Target, a bacterial MerR family transcriptional regulator (possibly a single domain): MIISEVSEKYGMTQDALRYYERVGLIPPVPRKPNGIRDYDDYSCGWIEFIHCMRKTGVPVEVLVEYVQLYQQGSKTKEIRKELLLAELNRLDERIANLQATRKRLASKIENYDDLEKS

Starting nanobody: EVQLQESGGGLVQAGGSLRLSCAASGSTFPPLSTGWYRQAPGKQREVVAVIFARGTLAYVDSVKGRFTISRDNAKNTVYLQMNSLKPEDTAVYYCNVRLFYSPNGGEWGKGTLVTVSS

This is the structural model for those sequences.
Amino acid sequence: MIISEVSEKYGMTQDALRYYERVGLIPPVPRKPNGIRDYDDYSCGWIEFIHCMRKTGVPVEVLVEYVQLYQQGSKTKEIRKELLLAELNRLDERIANLQATRKRLASKIENYDDLEKS
Amino acid sequence: EVQLQESGGGLVQAGGSLRLSCAASGSTFPPLSTGWYRQAPGKQREVVAVIFARGTLAYVDSVKGRFTISRDNAKNTVYLQMNSLKPEDTAVYYCNVRLFYSPNGGEWGKGTLVTVSS
Repeated sequence: MIISEVSEKYGMTQDALRYYERVGLIPPVPRKPNGIRDYDDYSCGWIEFIHCMRKTGVPVEVLVEYVQLYQQGSKTKEIRKELLLAELNRLDERIANLQATRKRLASKIENYDDLEKS
Repeated sequence: EVQLQESGGGLVQAGGSLRLSCAASGSTFPPLSTGWYRQAPGKQREVVAVIFARGTLAYVDSVKGRFTISRDNAKNTVYLQMNSLKPEDTAVYYCNVRLFYSPNGGEWGKGTLVTVSS
């Protein structure tokens, strides 16, 4: 696939896709004989994973660390898992905080008439 | 360029302890991550412990509970406290820093030999 097709498929700008390769968020993308990027299934799999993780708020530096360790092979699997578990725990904390905020807002709405009468 | 110098290796009996140090000099760019790797005779270099950019510490299972990685940012030094040493821990220990723009290599020290006798 060429960059414009990948851009449409994953809802990403072409600049974001070029950035992903430039900073090491994905492995180097293969080129066609004319020099343009040719995203294969392997590259698209990385784009899908990395873009998903970015949308949940995982920082770029964390994902670059993950990609670098992944490229070292299976011996880094345990360490890569610990990196992802730390990010999962941070995500769980954000979810809990949002749920608490939602609960407070719901309570205020439920009691709204009592607050206004008083 | 970052230059790394390991120290603290030596000969120790099984059950003993050693503390490895890795002093960084040169470039002031903060590393993406800092870690310890080891290479036993006739084997491939393997990861032992890593400090990630967000401060998460990770260890391979074979050293969990026995080794502790830490750093002193004021001294630009990373440490590996190795307790309850076993003969299978015998290796040359290397420190490594990974930089944002050095995806697969980073900078390596020259190594320090640790020998654990039974």

The site was almost entirely helical. Target residues L69, I79 and L83 formed a hydrophobic patch, bordered by E65, Q68 and Q72 and by the charged E78, E82, E87 and R90. The nanobody covered it with CDR2 and nearby framework residues, while CDR1 lay against target E61, V64 and E65 and CDR3 reached target V23, V60 and Q68. Residues are numbered sequentially along each chain, not by an antibody scheme. All structures and binding effects were computed, not measured.

Step 1 introduced N104K in CDR3, and predicted binding was about the same as for the starting design, which remained the running best. Neither asparagine nor lysine held a steady contact, so the added positive charge had no evident partner.

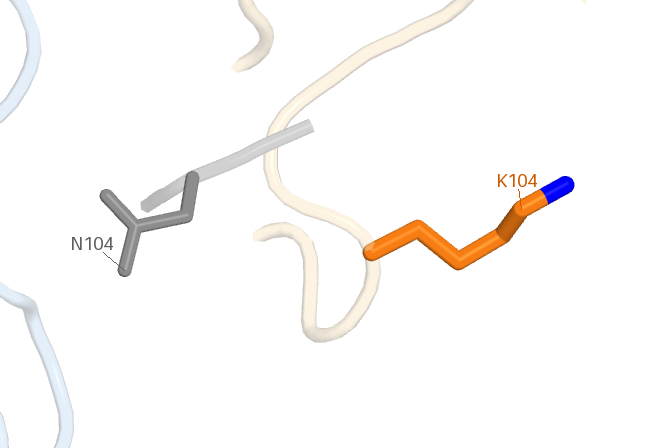
N104K, with the old binder laid onto the new pose, the old side chain gray and the new one orange; target residues, blue in close-ups, are too distant to be drawn. Each close-up shows one of several predicted models, with close polar atoms joined by dashes; a bond that most other predictions lack is treated as absent in the text.

Step 2 placed the opposite charge there, N104D, with no appreciable change in predicted binding. Aspartate also made no lasting contact, suggesting that this position lay outside the working interface. The edit was not kept.

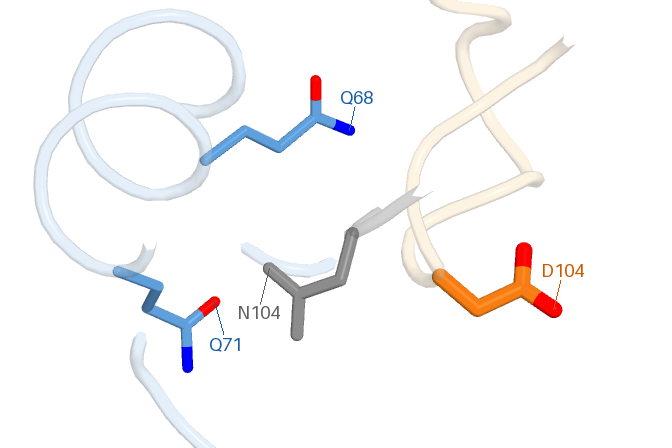
N104D with target Q68 and Q71.

In step 3, the CDR2 edit V50I was predicted to bind about as well as the running best. Valine packed against target I79, and isoleucine also reached L69. The patch apparently had room for an extra methyl group but gained little from it, and valine stayed.

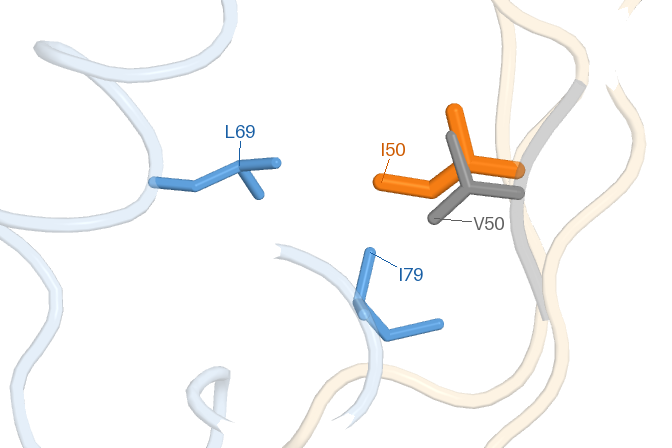
V50I with target L69 and I79.

Step 4, S102L in CDR3, left predicted binding essentially unchanged and was set aside. Serine had no steady contact and leucine only grazed target Q68, probably burying too little surface to matter.

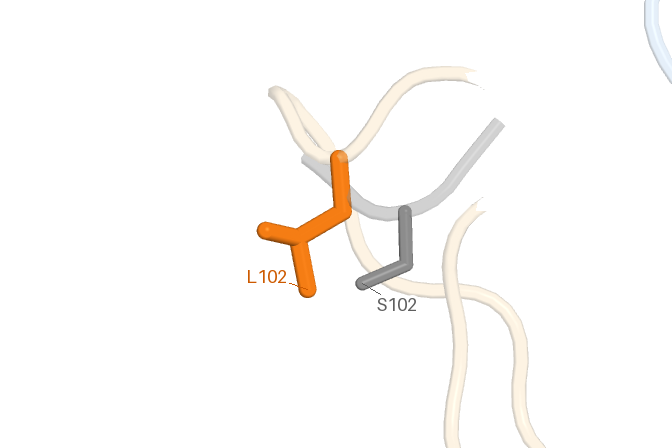
S102L, with no target residue near enough to be drawn.

Step 5 combined S33D in CDR1 with V50I, and the variant was predicted to bind far worse. It could not be placed on the target with confidence, so its contacts were unknown. Because V50I alone had been neutral, S33D was the likelier cause: serine had rested against target E65, where a second carboxylate would be expected to repel. Both edits were dropped.

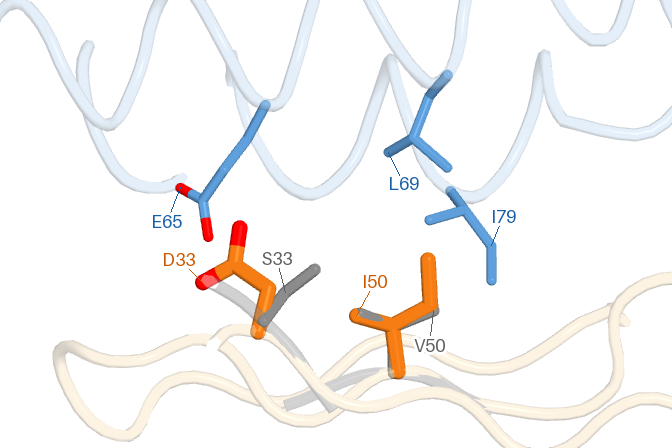
S33D and V50I, laid onto the earlier design's pose, with target E65, L69 and I79.

Step 6 paired R54V in CDR2 with F100L in CDR3 and was predicted to bind worse, again without a reliable pose. Binder R54 had formed a salt bridge with target E87 and packed against P59, V62 and R90, although it shared the charge of R90. Binder F100 had covered target V23 and V60. Valine lacks arginine's reach and charge, and leucine lacks the broad aromatic face, so either edit could have been responsible. Neither was retained.

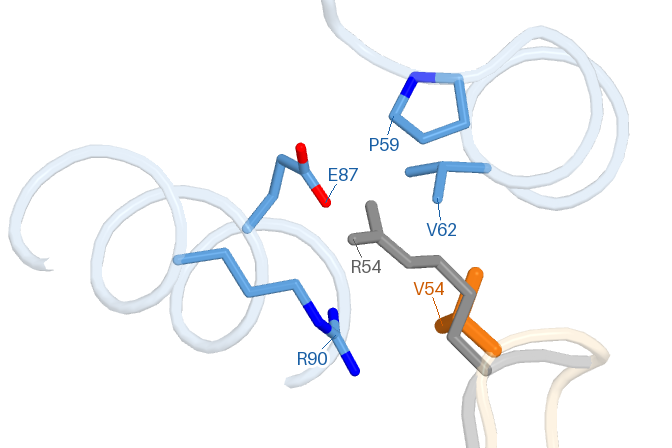
R54V with target P59, V62, E87 and R90.

Step 7 made two CDR2 edits, F52L and A58D, which together were predicted to bind far worse and were discarded. No dependable pose emerged. Binder F52 had spanned target E65, L69, I79 and L83, while A58 sat against I79 and E82. Leucine may have underfilled the patch, and aspartate would have put a charge beside both a hydrophobic and an acidic residue. The two effects could not be separated.

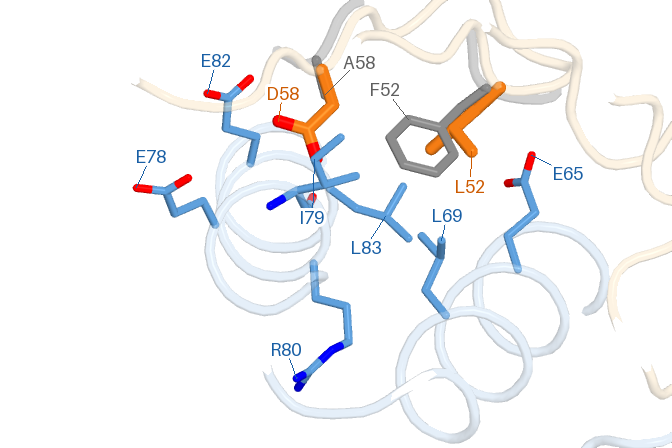
F52L and A58D, laid onto the earlier design's pose, with target E65, L69, E78, I79, R80, E82 and L83.

Step 8 introduced P31I in CDR1 and Y101E in CDR3; the variant was predicted to bind better and became the running best. Position 31 had no steady contact before or after. Glutamate at 101, unlike tyrosine, formed a salt bridge with target R22 and packed against V23. That charge pair offered one explanation, but replacing a proline can also reshape a loop, and neither edit was tested alone.

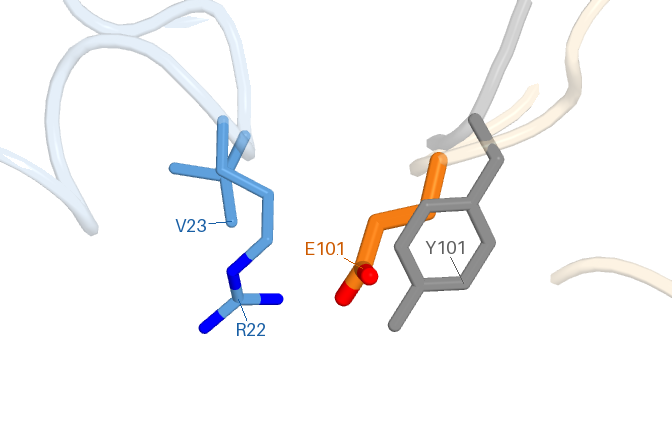
Y101E with target R22 and V23.

In step 9, E101G was predicted to bind better still and was carried forward with I31. Glycine gave up both the salt bridge to target R22 and the packing on V23, so its contacts did not explain the gain. Its flexible backbone may have helped neighbouring binder F100 settle, as that ring now touched target V64 too. The salt bridge was evidently dispensable.

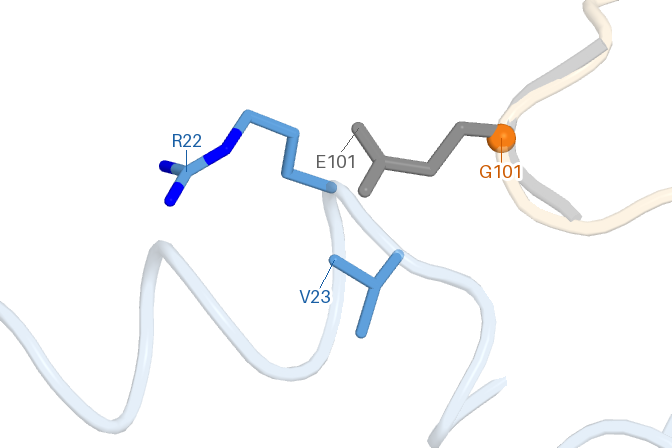
E101G with target R22 and V23.

Step 10 combined L32V in CDR1 with F100L, and binding was predicted to be far worse. Binder L32 had packed against target E61, V64 and E65, whereas valine only brushed the two glutamates. Leucine at 100 kept none of phenylalanine's steady contacts with target V23, V60 and V64. Both smaller side chains seemed to fall short of the surface, though the loss could not be assigned to either. The running best stood.

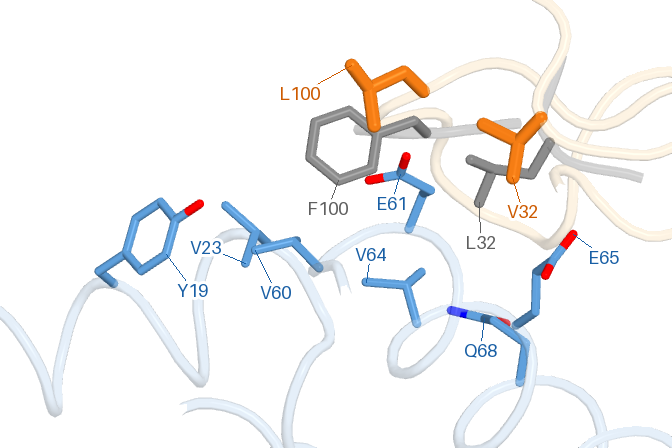
L32V and F100L with target Y19, V23, V60, E61, V64, E65 and Q68.

With R98I in CDR3, step 11 produced a variant that was predicted to bind better and took over as the running best. Arginine had packed only against target Q68, while isoleucine also met E65 and L69. A compact, branched side chain probably fitted the edge of the hydrophobic patch more closely and avoided the cost of partly burying a charge. The gain came although binder D61 no longer packed against target E78.

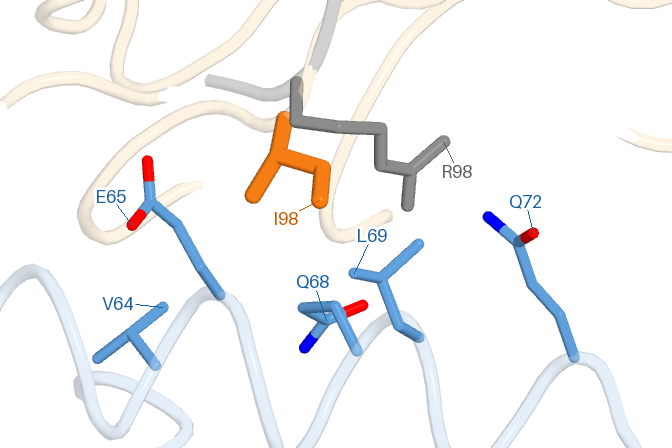
R98I with target V64, E65, Q68, L69 and Q72.

Step 12, S33T with A58L, was predicted to bind worse and was not adopted. Threonine kept serine's packing on target E65 and added a hydrogen bond, and leucine touched target I79 and E82 as alanine had. Elsewhere, however, binder F52 lost target I79, binder T56 lost target A86, and the salt bridge from binder K64 to target E82 broke. New contacts from binder Y37, N96 and F100 to target K75, Q72 and E61, respectively, did not appear to compensate. The added bulk of one or both edits may have shifted the nanobody on its site.

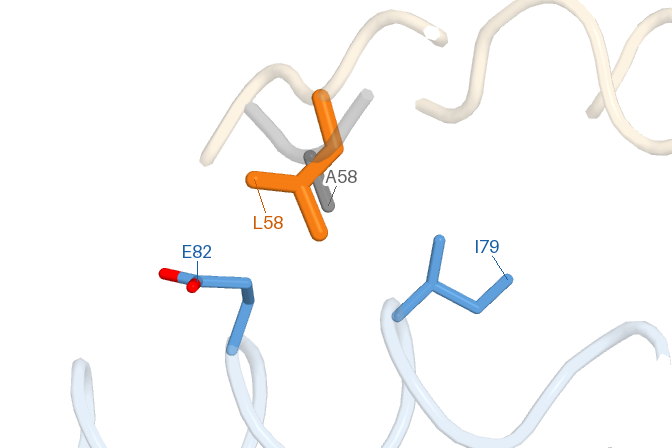
A58L with target I79 and E82.

Step 13 tested P30R in CDR1 and made little difference to predicted binding. Proline had no steady contact, whereas arginine packed against target E61 and formed a salt bridge with it. At the rim of an interface, such a pair may only repay the cost of displacing water and ordering a long side chain. Proline was retained.

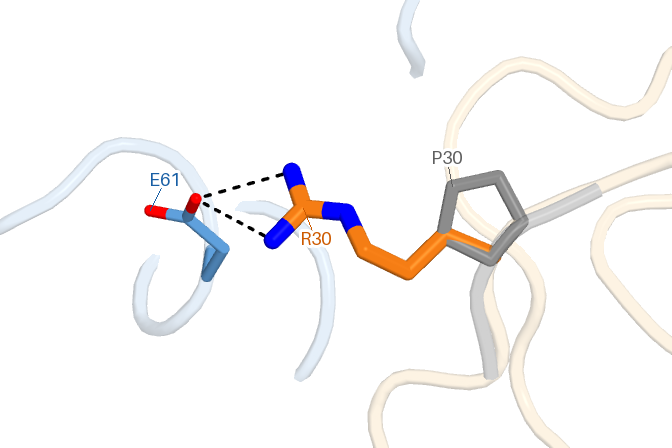
P30R with target E61.

Step 14 combined the reversion I98R with S102A, and this variant was predicted to bind far worse. Arginine hydrogen-bonded to target Q68 but gave up isoleucine's packing, and position 102 remained out of contact. Binder L32 also lost target V64, and the backbone of binder A53 lost its hydrogen bond to target E65. Binder S33 traded packing on E65 for a hydrogen bond, and binder D61 regained target E78. Step 11 made position 98 the probable cause, although S102A was never tested alone. Both edits were rejected.

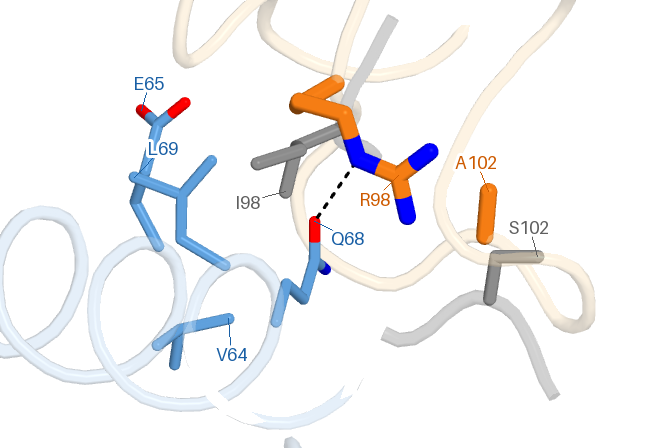
I98R and S102A with target V64, E65, Q68 and L69.

Step 15 repeated N104K on the current running best, and the two were predicted to bind about equally. Where asparagine had no steady contact, lysine made only glancing contact with target Q68. The position still seemed indifferent to charge, and the edit was not kept.

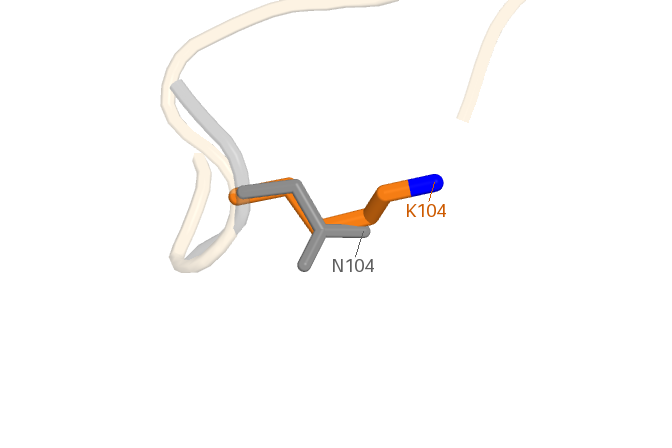
N104K, with no target residue within drawing distance.

For G106S in CDR3, tested in step 16, predicted binding was likewise about level. Glycine made no lasting contact and serine just skimmed target Q68, apparently too lightly to contribute. The running best was unchanged.

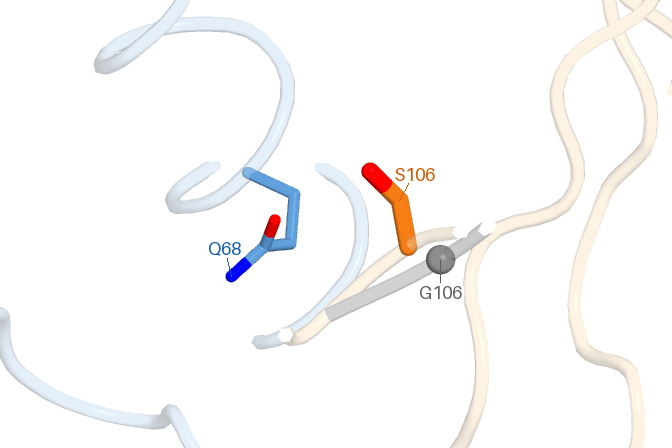
G106S with target Q68.

Step 17 introduced F52R, which was predicted to bind far worse and was discarded. Arginine formed a salt bridge with target E65 and still packed on L83, but lost phenylalanine's contacts with L69 and I79. Binder S33 and A53 lost their contacts with target E65, and binder V47 left target T76, while the peripheral contacts gained in step 12 reappeared. A charge pair was apparently a poor exchange for covering the hydrophobic patch.

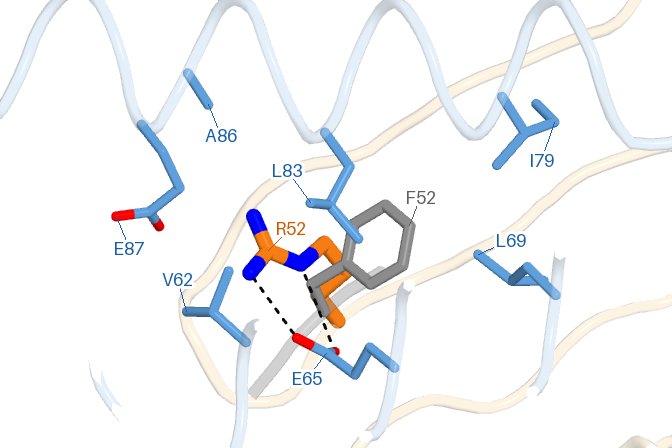
F52R with target V62, E65, L69, I79, L83, A86 and E87.

In step 18, F52N was predicted to bind worse and was also dropped. Asparagine packed against and hydrogen-bonded to target E65 but reached none of L69, I79 and L83. Binder T56 and A58 picked up target L83, and binder S33 gained a hydrogen bond to target E65, which lost its contacts with binder L32 and A53. As with arginine, polar bonding did not seem to replace the ring's hydrophobic packing.

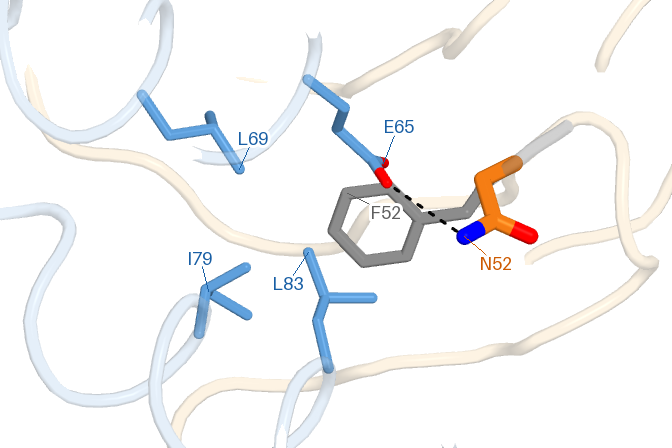
F52N with target E65, L69, I79 and L83.

The best design overall came from step 11 and carried P31I, R98I and Y101G relative to the start. It was predicted to bind far better than the starting nanobody, with moderate confidence in the modelled interface.

Final nanobody: EVQLQESGGGLVQAGGSLRLSCAASGSTFPILSTGWYRQAPGKQREVVAVIFARGTLAYVDSVKGRFTISRDNAKNTVYLQMNSLKPEDTAVYYCNVILFGSPNGGEWGKGTLVTVSS

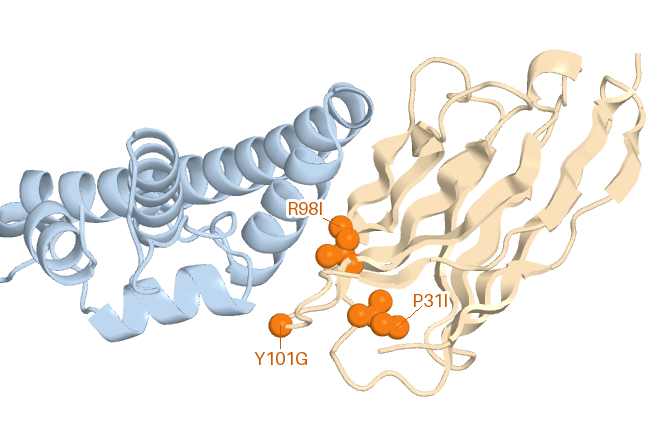
The final complex, with the target pale blue, the binder pale orange and the side chains that differ from the start as orange spheres.

For this target, the predictions favored hydrophobic coverage of L69, I79 and L83, with phenylalanine at binder position 52, valine or isoleucine at 50, and isoleucine over arginine at 98. Glycine was preferred to glutamate at 101. Paired edits gave less direct support for keeping binder L32 and F100 large enough to reach target V64, S33 and A58 small and uncharged, and R54 paired with target E87. Binder Y37, T56 and K64 supplied polar contacts to target Q72, R90 and E82, respectively, but were never varied.

The predictions argued against polar side chains at binder position 52 and, more tentatively, against acidic residues facing target E65 or E82. They showed little benefit from added salt bridges at the rim or from the edits tried at binder positions 102, 104 and 106. What they rewarded most clearly was close nonpolar packing at the centre of the site.